Target, a C-X-C motif chemokine 11-like protein from Cyprinidae, the carp family: MEVEGQNKFHKGRCLCADKGVDVVLPKNIEKFEIIPPSPSCGKQEIIVTLKSTERKCLNPESKFTQNFIKRALEKI
Starting binder, a nanobody: QVQLVESGGGLVQAGGSLRLSCAASRRLDSFNIMAWFRQAPGKEREFVAKILIIFDSTTYGDSVKGRFTISRDKGKNTVYLQMDSLKPEDTAVYYCAALLGGIVSVSNNEADYWGQGTQVTVSS

In silico complex, binder last:
């Protein structure tokens, strides 16, 4: 029996396991990616790559994240 | 690829209003930024307005702040520029520009796509 009705599907394919961190040191950030909600992941994701090559998810709702993204894209 | 098509330009008297539209060939959520620029003959291209799609936050050039409003229609792939209190100095070709989503370096960013432009002429 495999029921599965609903749980045959895996959880969404989000890259971030949780909301992400509220803050990182901005001078450590080398690049970022803004990934909109999609059928595979219903939440907004923002992922930064640090100069150390570590990747972290940022909380899209934090004040740090919003200010960082606004400033980083100011130079368009 | 992405296409941006501007419309709504034309001739208008000083003090008047125009609304420009920019239709994108993709959902607006696939962009990081949509923006308007303008270029008058013999001058360098000038930033007019931008909208950061994820937060719906807007930024304006100093020469248009308070008179122009950038917005988007969440049900369409369209960004608008409402231009009020127009002056002859606003005469220019207006371009829609976009930065596509994906990885962005914090040290270098330029718009990825540009429209063909629409002429706005403000007579005195």
């Amino acid at each position: 029996m495999e029921v599965e009705g609903q749980n045959k599907f895996h959880k969404g394919r989000c890259l971030c396991a949780d909301k992400g961190v509220d803050v990182v040191l901005p001078k450590n950030i080398e690049k970022f990616e803004i990934i909109p909600p999609s059928p595979s992941c219903g939440k907004q994701e923002i992922i930064v790559t640090l100069k150390s090559t570590e990747r972290k998810c940022l909380n899209p709702e934090s004040k740090f994240t919003q200010n960082f993204i606004k400033r980083a894209l100011e130079k368009i | 690829q992405v296409q941006l098509v501007e419309s709504g330009g034309g001739l208008v008297q000083a003090g008047g209003s125009l609304r420009l539209s920019c239709a994108a060939s993709r959902r607006l959520d696939s962009f990081n930024i949509m923006a308007w620029f303008r270029q008058a003959p013999g001058k360098e291209r000038e930033f007019v307005a931008k909208i950061l799609i994820i937060f719906d936050s807007t930024t304006y050039g100093d020469s248009v702040k308070g008179r122009f409003t950038i917005s988007r229609d969440k049900g369409k792939n369209t960004v608008y520029l409402q231009m009020d209190s127009l002056k002859p100095e606003d005469t220019a070709v207006y371009y829609c520009a976009a930065l596509l989503g994906g990885i962005v370096s914090v040290s270098n960013n330029e718009a990825d796509y540009w429209g063909q432009g629409t002429q706005v002429t403000v007579s005195s």

Residue numbers simply count along each chain as shown, so the binder's won't match the usual antibody schemes. The structures are models and every verdict on binding is a prediction drawn from the modeled interface; nothing here was measured.

The site on the target combined a strand, with E30, K31, F32, E33 and I34, and a helix near the end of the chain, with Q66, F68, I69, K70, L73, E74 and K75. I29, P36, Q44, I46 and the last residue, I76, filled in around them. It was a greasy surface dotted with charges of both signs.

In the starting model, binder CDR1 put I33 against L73 and I76. In CDR2, the K50 side chain hydrogen-bonded to the backbone of L73 and E74, L52 and F55 covered the helix, and I54 sat among I34, Q44 and I46. In CDR3, V104 and V106 paired backbone to backbone with F32 and E30, while I103 lay over K31 and E33. Each design below was compared with the working design, meaning the best one so far.

### I103→R + E110→R

For the I103→R + E110→R variant, the strength of binding was predicted to shrink, so the working design stayed as it was. Both positions are in CDR3. I103 had rested on the target's K31 and E33, while E110 had no steady partner. Neither arginine was placed reliably in the model. One likely problem is that arginine is longer than isoleucine and brought a positive charge close to K31, but the pair was never split, so E110→R may share the blame.

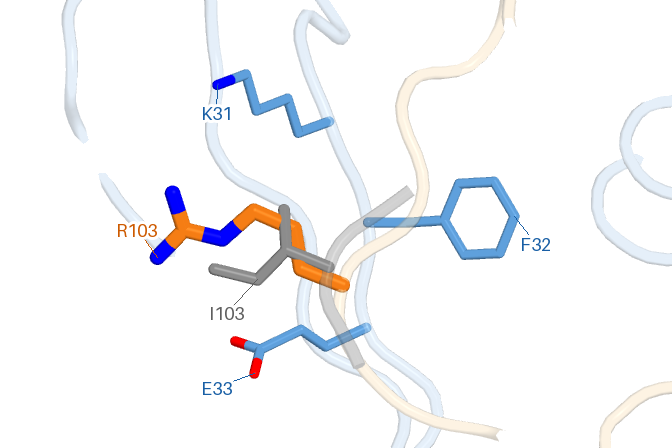
Close-up of I103→R near target residues K31, F32 and E33, with the old side chain in gray, the new one in orange and the target in blue. Only one of the repeated predictions is pictured each time, with dashes for its possible hydrogen bonds; the text goes by what most predictions agree on, which may be fewer bonds.

### V104→I

What was modeled in this case was V104→I, and it appeared, by prediction, to impair binding to the target. The substitution was dropped. V104 is a CDR3 residue that paired with F32 through the backbone and also laid its side chain on F32. Isoleucine is just as greasy and only slightly larger, yet the model gave it no dependable position. The extra bulk may have been more than this spot could take.

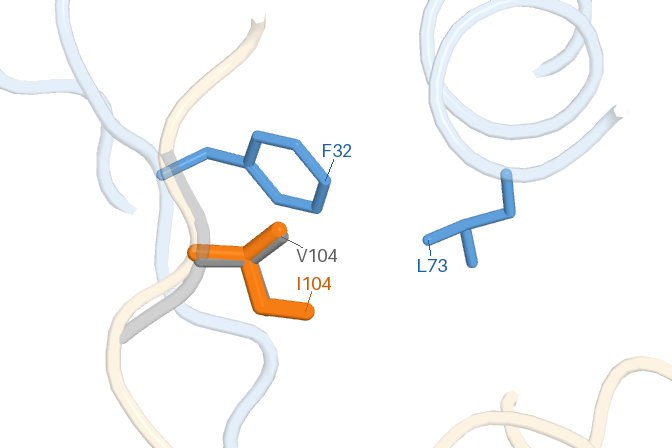
Close-up of V104→I with target residues F32 and L73.

### N32→Q

Predicted affinity for the N32→Q variant went down, and the working design was kept. N32, in CDR1, made only slight contact with the target's I34 and L73. Glutamine carries the same polar group on a longer side chain, and its position in the model could not be trusted. Since polarity hardly changed, the added length is the more likely culprit, though such light contacts can't settle it.

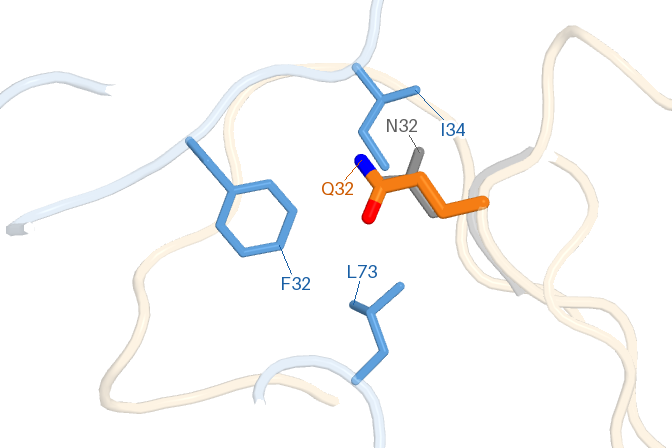
Close-up of N32→Q with target residues F32, I34 and L73.

### L52→I + I103→E

For the L52→I + I103→E variant, the strength of binding was predicted to persist at about the same level. With no gain, neither substitution was carried forward. In CDR2, isoleucine at 52 still lay against K70 and L73 but lost the contact L52 had made with I69. In CDR3, E103 gave up E33 and formed a salt bridge with K31. That new charge pairing may have made up for the lost greasy contact, but the two effects can't be separated here.

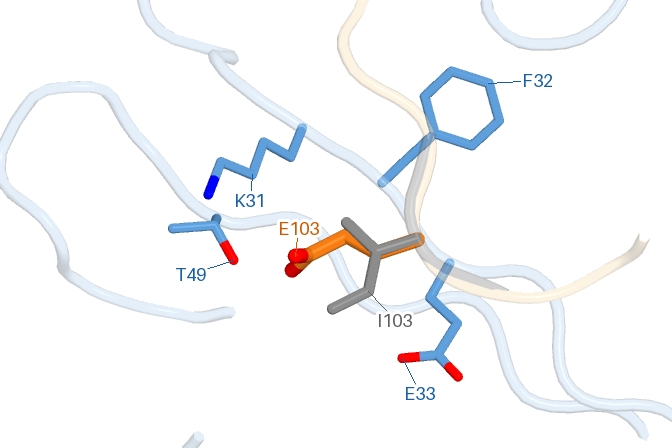
Close-up of I103→E with target residues K31, F32, E33 and T49.

### S105→R + V106→A

What was modeled in this case was S105→R + V106→A, and it was predicted to impair binding to the target. The working design did not change. These are neighbors in CDR3. S105 had just brushed E30 and K31, while V106 covered I29, E30, F32 and F68 and paired with E30 through the backbone. Neither replacement had a reliable position. Alanine offers less greasy surface than valine, which could have hurt, but this design can't say which substitution did the damage.

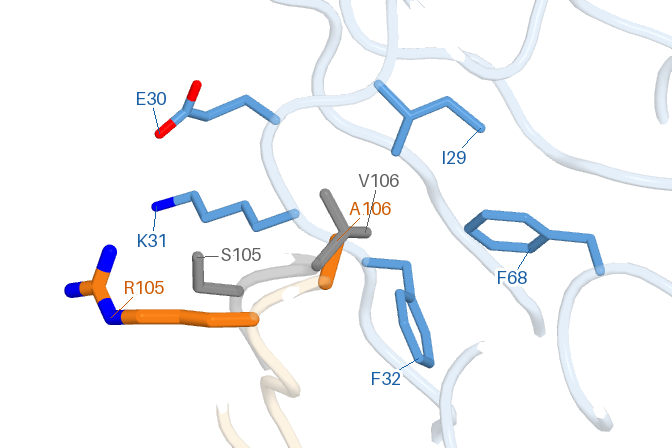
Close-up of S105→R and V106→A with target residues I29, E30, K31, F32 and F68.

### S57→W

Predicted affinity for the S57→W variant went down by a large margin, so serine stayed. S57 sits in CDR2, where its small side chain made glancing contact with the target's K70. Tryptophan, the largest side chain available, could not be placed with confidence. A likely reason is that a position with such light contact had no ready space for something so big.

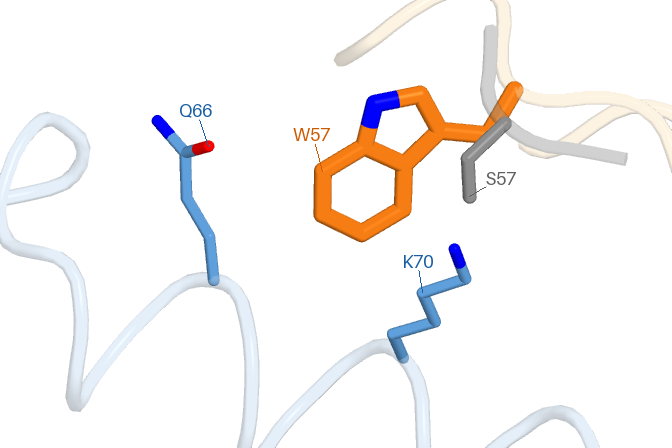
Close-up of S57→W with target residues Q66 and K70.

### L100→G

For the L100→G variant, the strength of binding was predicted to grow by a large margin, and L100→G became part of the working design. Residue 100 is in CDR3 and had no steady contact with the target either before or after the substitution. The only change listed elsewhere was a loss, as K50 no longer rested on I76. The contacts therefore don't explain the gain. Glycine does give a loop more freedom, which may have helped, but that is a guess.

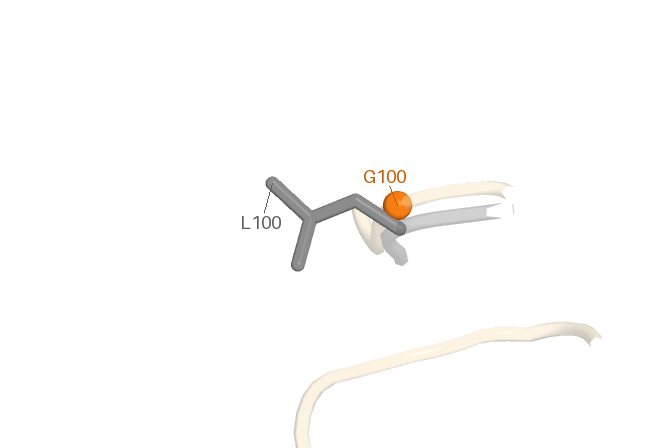
Close-up of L100→G, with no target residue close enough to be drawn.

### N32→L + S105→Q

What was modeled in this case was N32→L + S105→Q, and it appeared, by prediction, to impair binding to the target badly. Neither substitution was kept. In CDR1, L32 lay more firmly on I34 than N32 had, but no longer touched L73. In CDR3, Q105 settled on K31 and left E30. Both residues had gained a firmer contact, so the contacts don't account for the drop, and the two substitutions weren't tested apart.

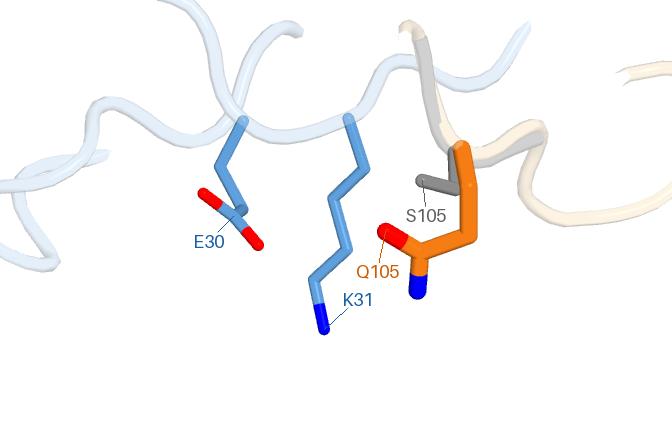
Close-up of S105→Q with target residues E30 and K31.

### F55→R + S107→T

Predicted affinity for the F55→R + S107→T variant went down sharply, and the working design held. F55, in CDR2, spread its aromatic ring over Q66, I69 and K70 on the target's helix. S107, in CDR3, had no steady contact. Neither new residue was placed reliably. Arginine lacks the greasy ring and would bring a positive charge toward K70, a plausible reason for the loss, although S107→T came along with it.

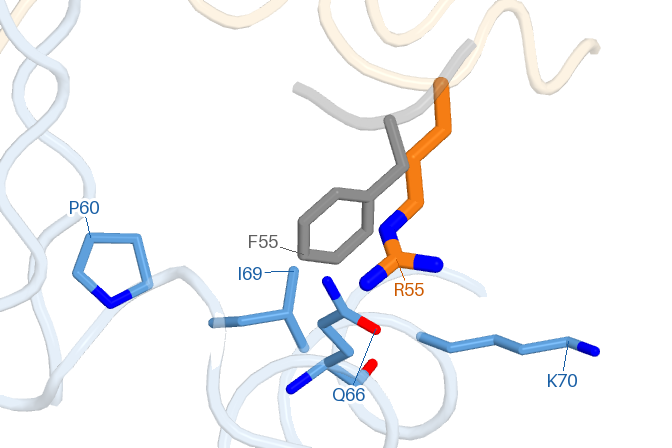
Close-up of F55→R with target residues P60, Q66, I69 and K70.

### D29→L

For the D29→L variant, the strength of binding was predicted to shrink a great deal, so D29 remained. This CDR1 residue only skimmed P36, and leucine did the same. Elsewhere, F55 lost its contact with K70. Those changes look small beside the size of the predicted drop. Losing the negative charge of aspartate is one possible reason, but the contacts don't show it directly.

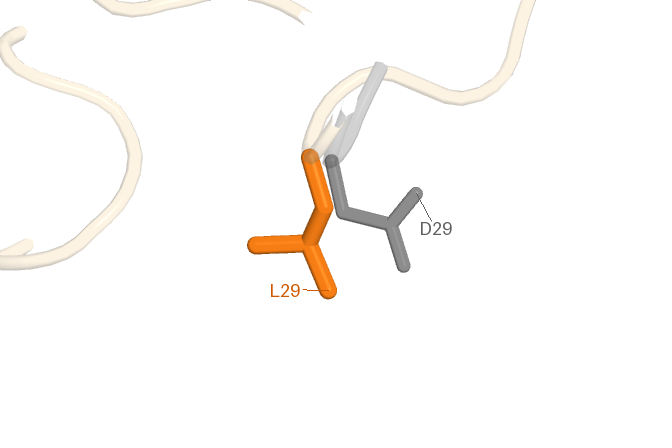
Close-up of D29→L, with no target residue close enough to be drawn.

### D29→Y

What was modeled in this case was D29→Y, and it was predicted to impair binding to the target. The working design again kept D29. Here the new residue did gain something, as the tyrosine lay squarely against P36 where aspartate had only skimmed it. The added contact did not bring a better prediction. As with leucine at this position, the negative charge was gone, which may be what mattered.

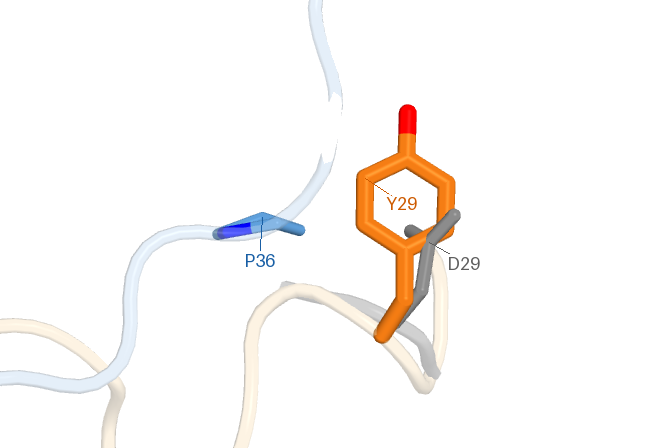
Close-up of D29→Y with target residue P36.

### S105→R

Predicted affinity for the S105→R variant went down by a large margin, and serine was retained. This time the CDR3 substitution was tested alone. R105 formed a salt bridge with E30 but also sat close to K31, which carries the same charge. K50 and A111 both picked up contact with I76. Despite those gains the prediction fell, and repulsion from K31 is a reasonable suspect.

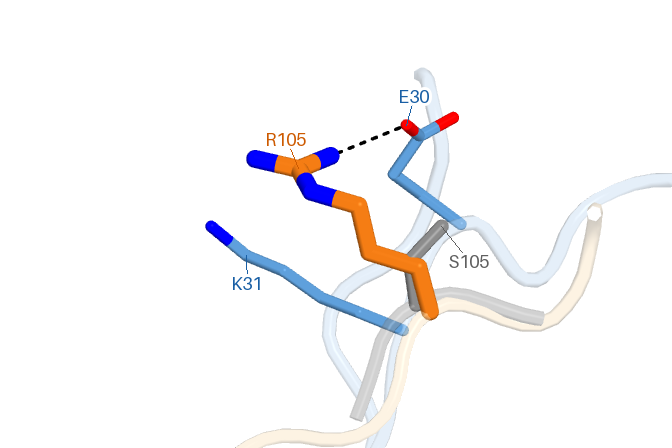
Close-up of S105→R with target residues E30 and K31.

### K50→E + F55→L

For the K50→E + F55→L variant, the strength of binding was predicted to shrink severely. Both CDR2 substitutions were discarded. The K50 side chain had hydrogen-bonded to the backbone of L73 and E74 and rested on E74, while F55 covered Q66, I69 and K70. Neither replacement had a dependable position. Glutamate would put a negative charge near E74, and leucine has no aromatic ring, so either could have contributed. The design doesn't tell them apart.

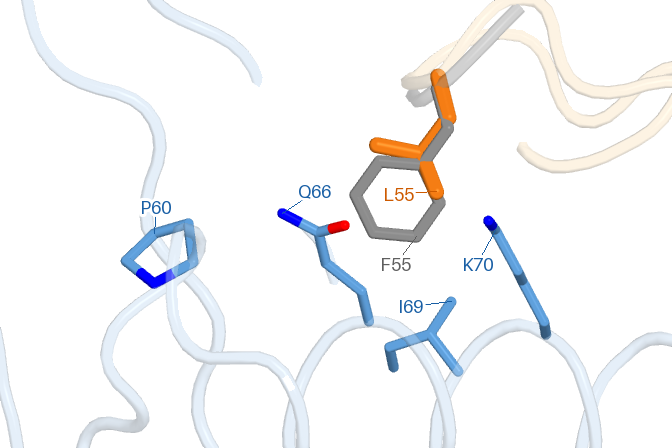
Close-up of F55→L, laid onto the earlier design's pose, with target residues P60, Q66, I69 and K70.

### S105→A

What was modeled in this case was S105→A, and it appeared, by prediction, to leave binding to the target about unaffected. With nothing gained, the working design kept serine. A105 brushed E30 and K31 just as S105 had. Alanine is small like serine but has no hydroxyl, which suggests that the hydroxyl added little in this part of CDR3.

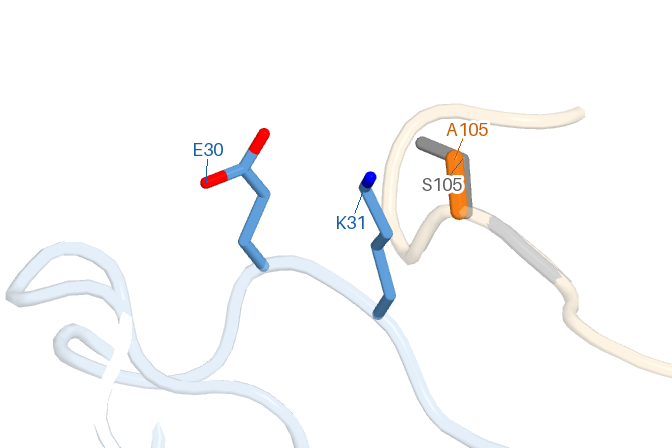
Close-up of S105→A with target residues E30 and K31.

### G102→L

Predicted affinity for the G102→L variant went down sharply, so G102 stayed. This CDR3 glycine passed close to F32, E33 and I34 without firm contact. Leucine could not be positioned reliably. Glycine has no side chain, so leucine needed space that was probably not there, greasy neighbors or not.

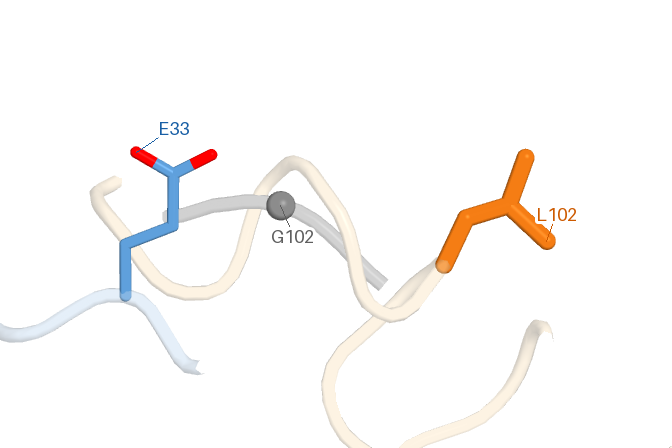
Close-up of G102→L, laid onto the earlier design's pose, with target residue E33.

### V104→F

For the V104→F variant, the strength of binding was predicted to shrink by a large margin, and valine was kept. V104 still paired with F32 through the backbone and lay against it in the working design. An aromatic ring might have seemed a natural partner for F32, but the model found no trustworthy position for it. Phenylalanine is much larger than valine, so crowding is again the likely explanation, as it was for isoleucine.

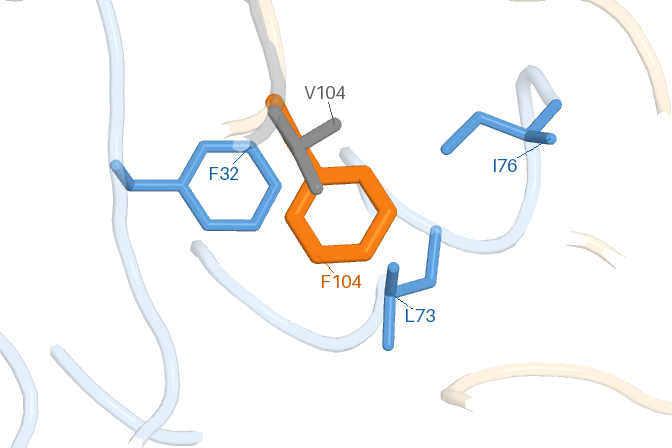
Close-up of V104→F with target residues F32, L73 and I76.

### I103→Y

What was modeled in this case was I103→Y, and it was predicted to impair binding to the target badly. The substitution went no further. I103 had kept its place over K31 and E33 in CDR3. Tyrosine's position could not be relied on. It is considerably bulkier than isoleucine, which may be why it fared poorly where glutamate, closer to isoleucine in size, had been tolerated alongside L52→I.

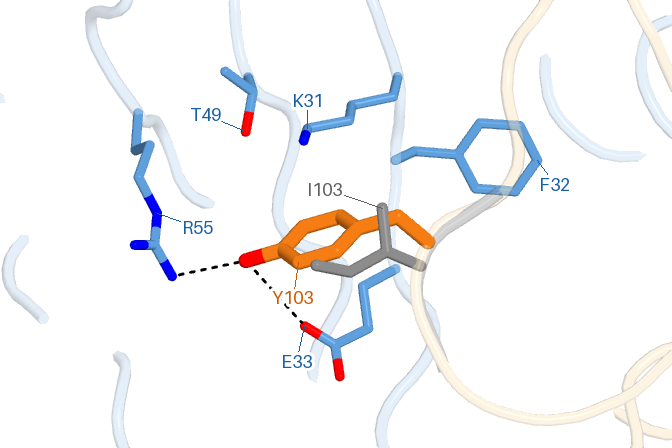
Close-up of I103→Y with target residues K31, F32, E33, T49 and R55.

### N109→V

Predicted affinity for the N109→V variant went up, and the substitution joined L100→G in the working design. N109, late in CDR3, had made slight contact with K75 and I76. V109 lay firmly on I76. K50 also regained contact with I76, and L52 regained I69. Replacing a polar side chain with a greasy one beside I76 is a sensible reason for the gain.

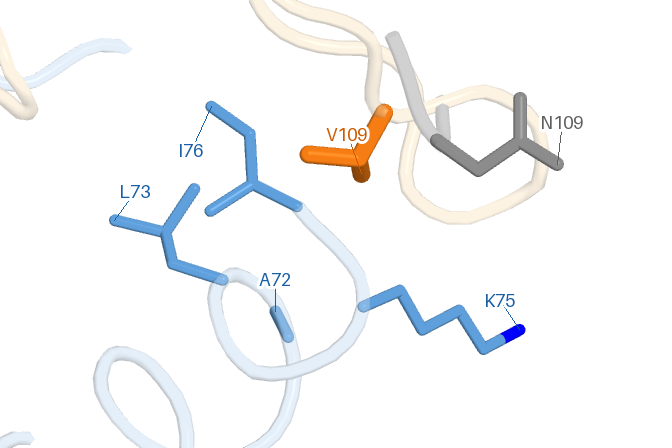
Close-up of N109→V with target residues A72, L73, K75 and I76.

### S30→D + I33→V

For the S30→D + I33→V variant, the strength of binding was predicted to grow, and both substitutions entered the working design. D30, in CDR1, had no steady contact, as was true of S30. V33, also in CDR1, kept L73 but lost I76, in line with its smaller size. V109 gained K75, while K50 lost I76 and L52 lost I69. On balance the contacts don't explain the improvement, and neither substitution can be given the credit.

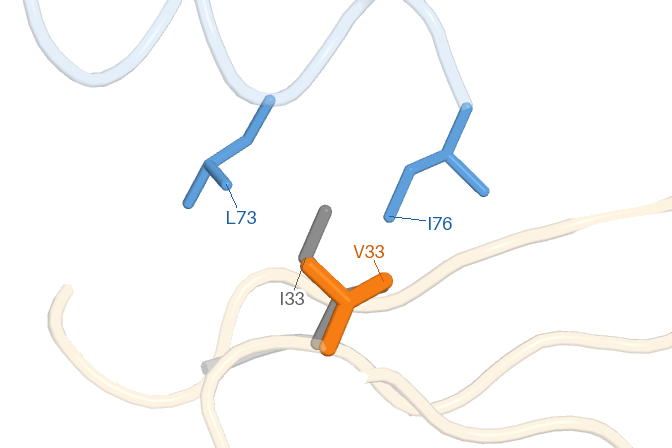
Close-up of I33→V with target residues L73 and I76.

### The best design overall

The last working design was the best of the series, with predicted binding far stronger than the start: QVQLVESGGGLVQAGGSLRLSCAASRRLDDFNVMAWFRQAPGKEREFVAKILIIFDSTTYGDSVKGRFTISRDKGKNTVYLQMDSLKPEDTAVYYCAALGGGIVSVSNVEADYWGQGTQVTVSS

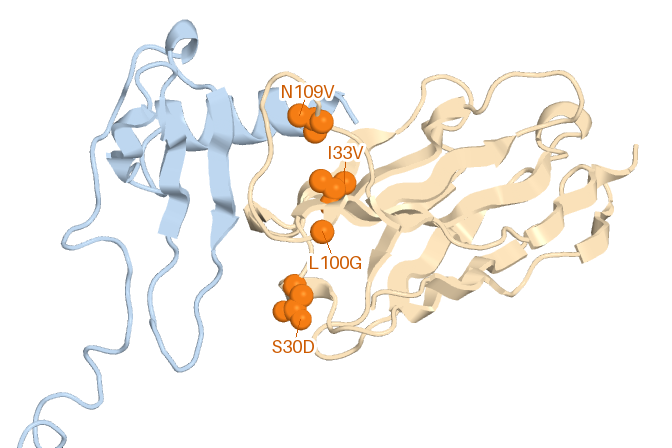
The whole final complex, with the target in pale blue, the binder in pale orange and the side chains that differ from the start as orange spheres.

It carried S30→D, I33→V, L100→G and N109→V. Its core contacts were largely those of the starting model, with V109 added on K75 and I76. F37 and L99 also rested on I76, and the V106 backbone gained a hydrogen bond to K75.

### What this target wants from a binder

The predictions favor a greasy binder surface with a few well-placed polar groups. In CDR2, L52, I54 and F55 covered the helix and the nearby strands. Both designs that replaced F55 were predicted to be far worse, so an aromatic ring looks worth keeping there, though each carried a second substitution. K50 looks valuable for its hydrogen bonds to the helix backbone, with the same caution.

In CDR3, the predictions favor compact side chains facing the strand. V104 tolerated neither a slightly larger nor a much larger replacement, and G102 did not accept leucine. At 103, isoleucine did best or tied: arginine and tyrosine came with losses, while glutamate held level in a paired design. At 105, small and neutral was enough, and arginine alone was costly. V106 has the look of an anchor, but its only test was paired with S105→R.

Near the end of the target's chain, a modest greasy residue at 109 was predicted to help by covering I76. In CDR1, the predictions favor keeping the aspartate at 29, even though it hardly touched the target. Valine at 33 and aspartate at 30 worked as a pair, and their separate effects are unknown.

What to avoid, on these predictions, is bulk where contact is light, as at S57, and extra positive charge near K31. New contacts alone are also a poor guide: D29→Y and S105→R both gained some and were predicted to bind less well, while L100→G, among the largest predicted gains, touched nothing on the target.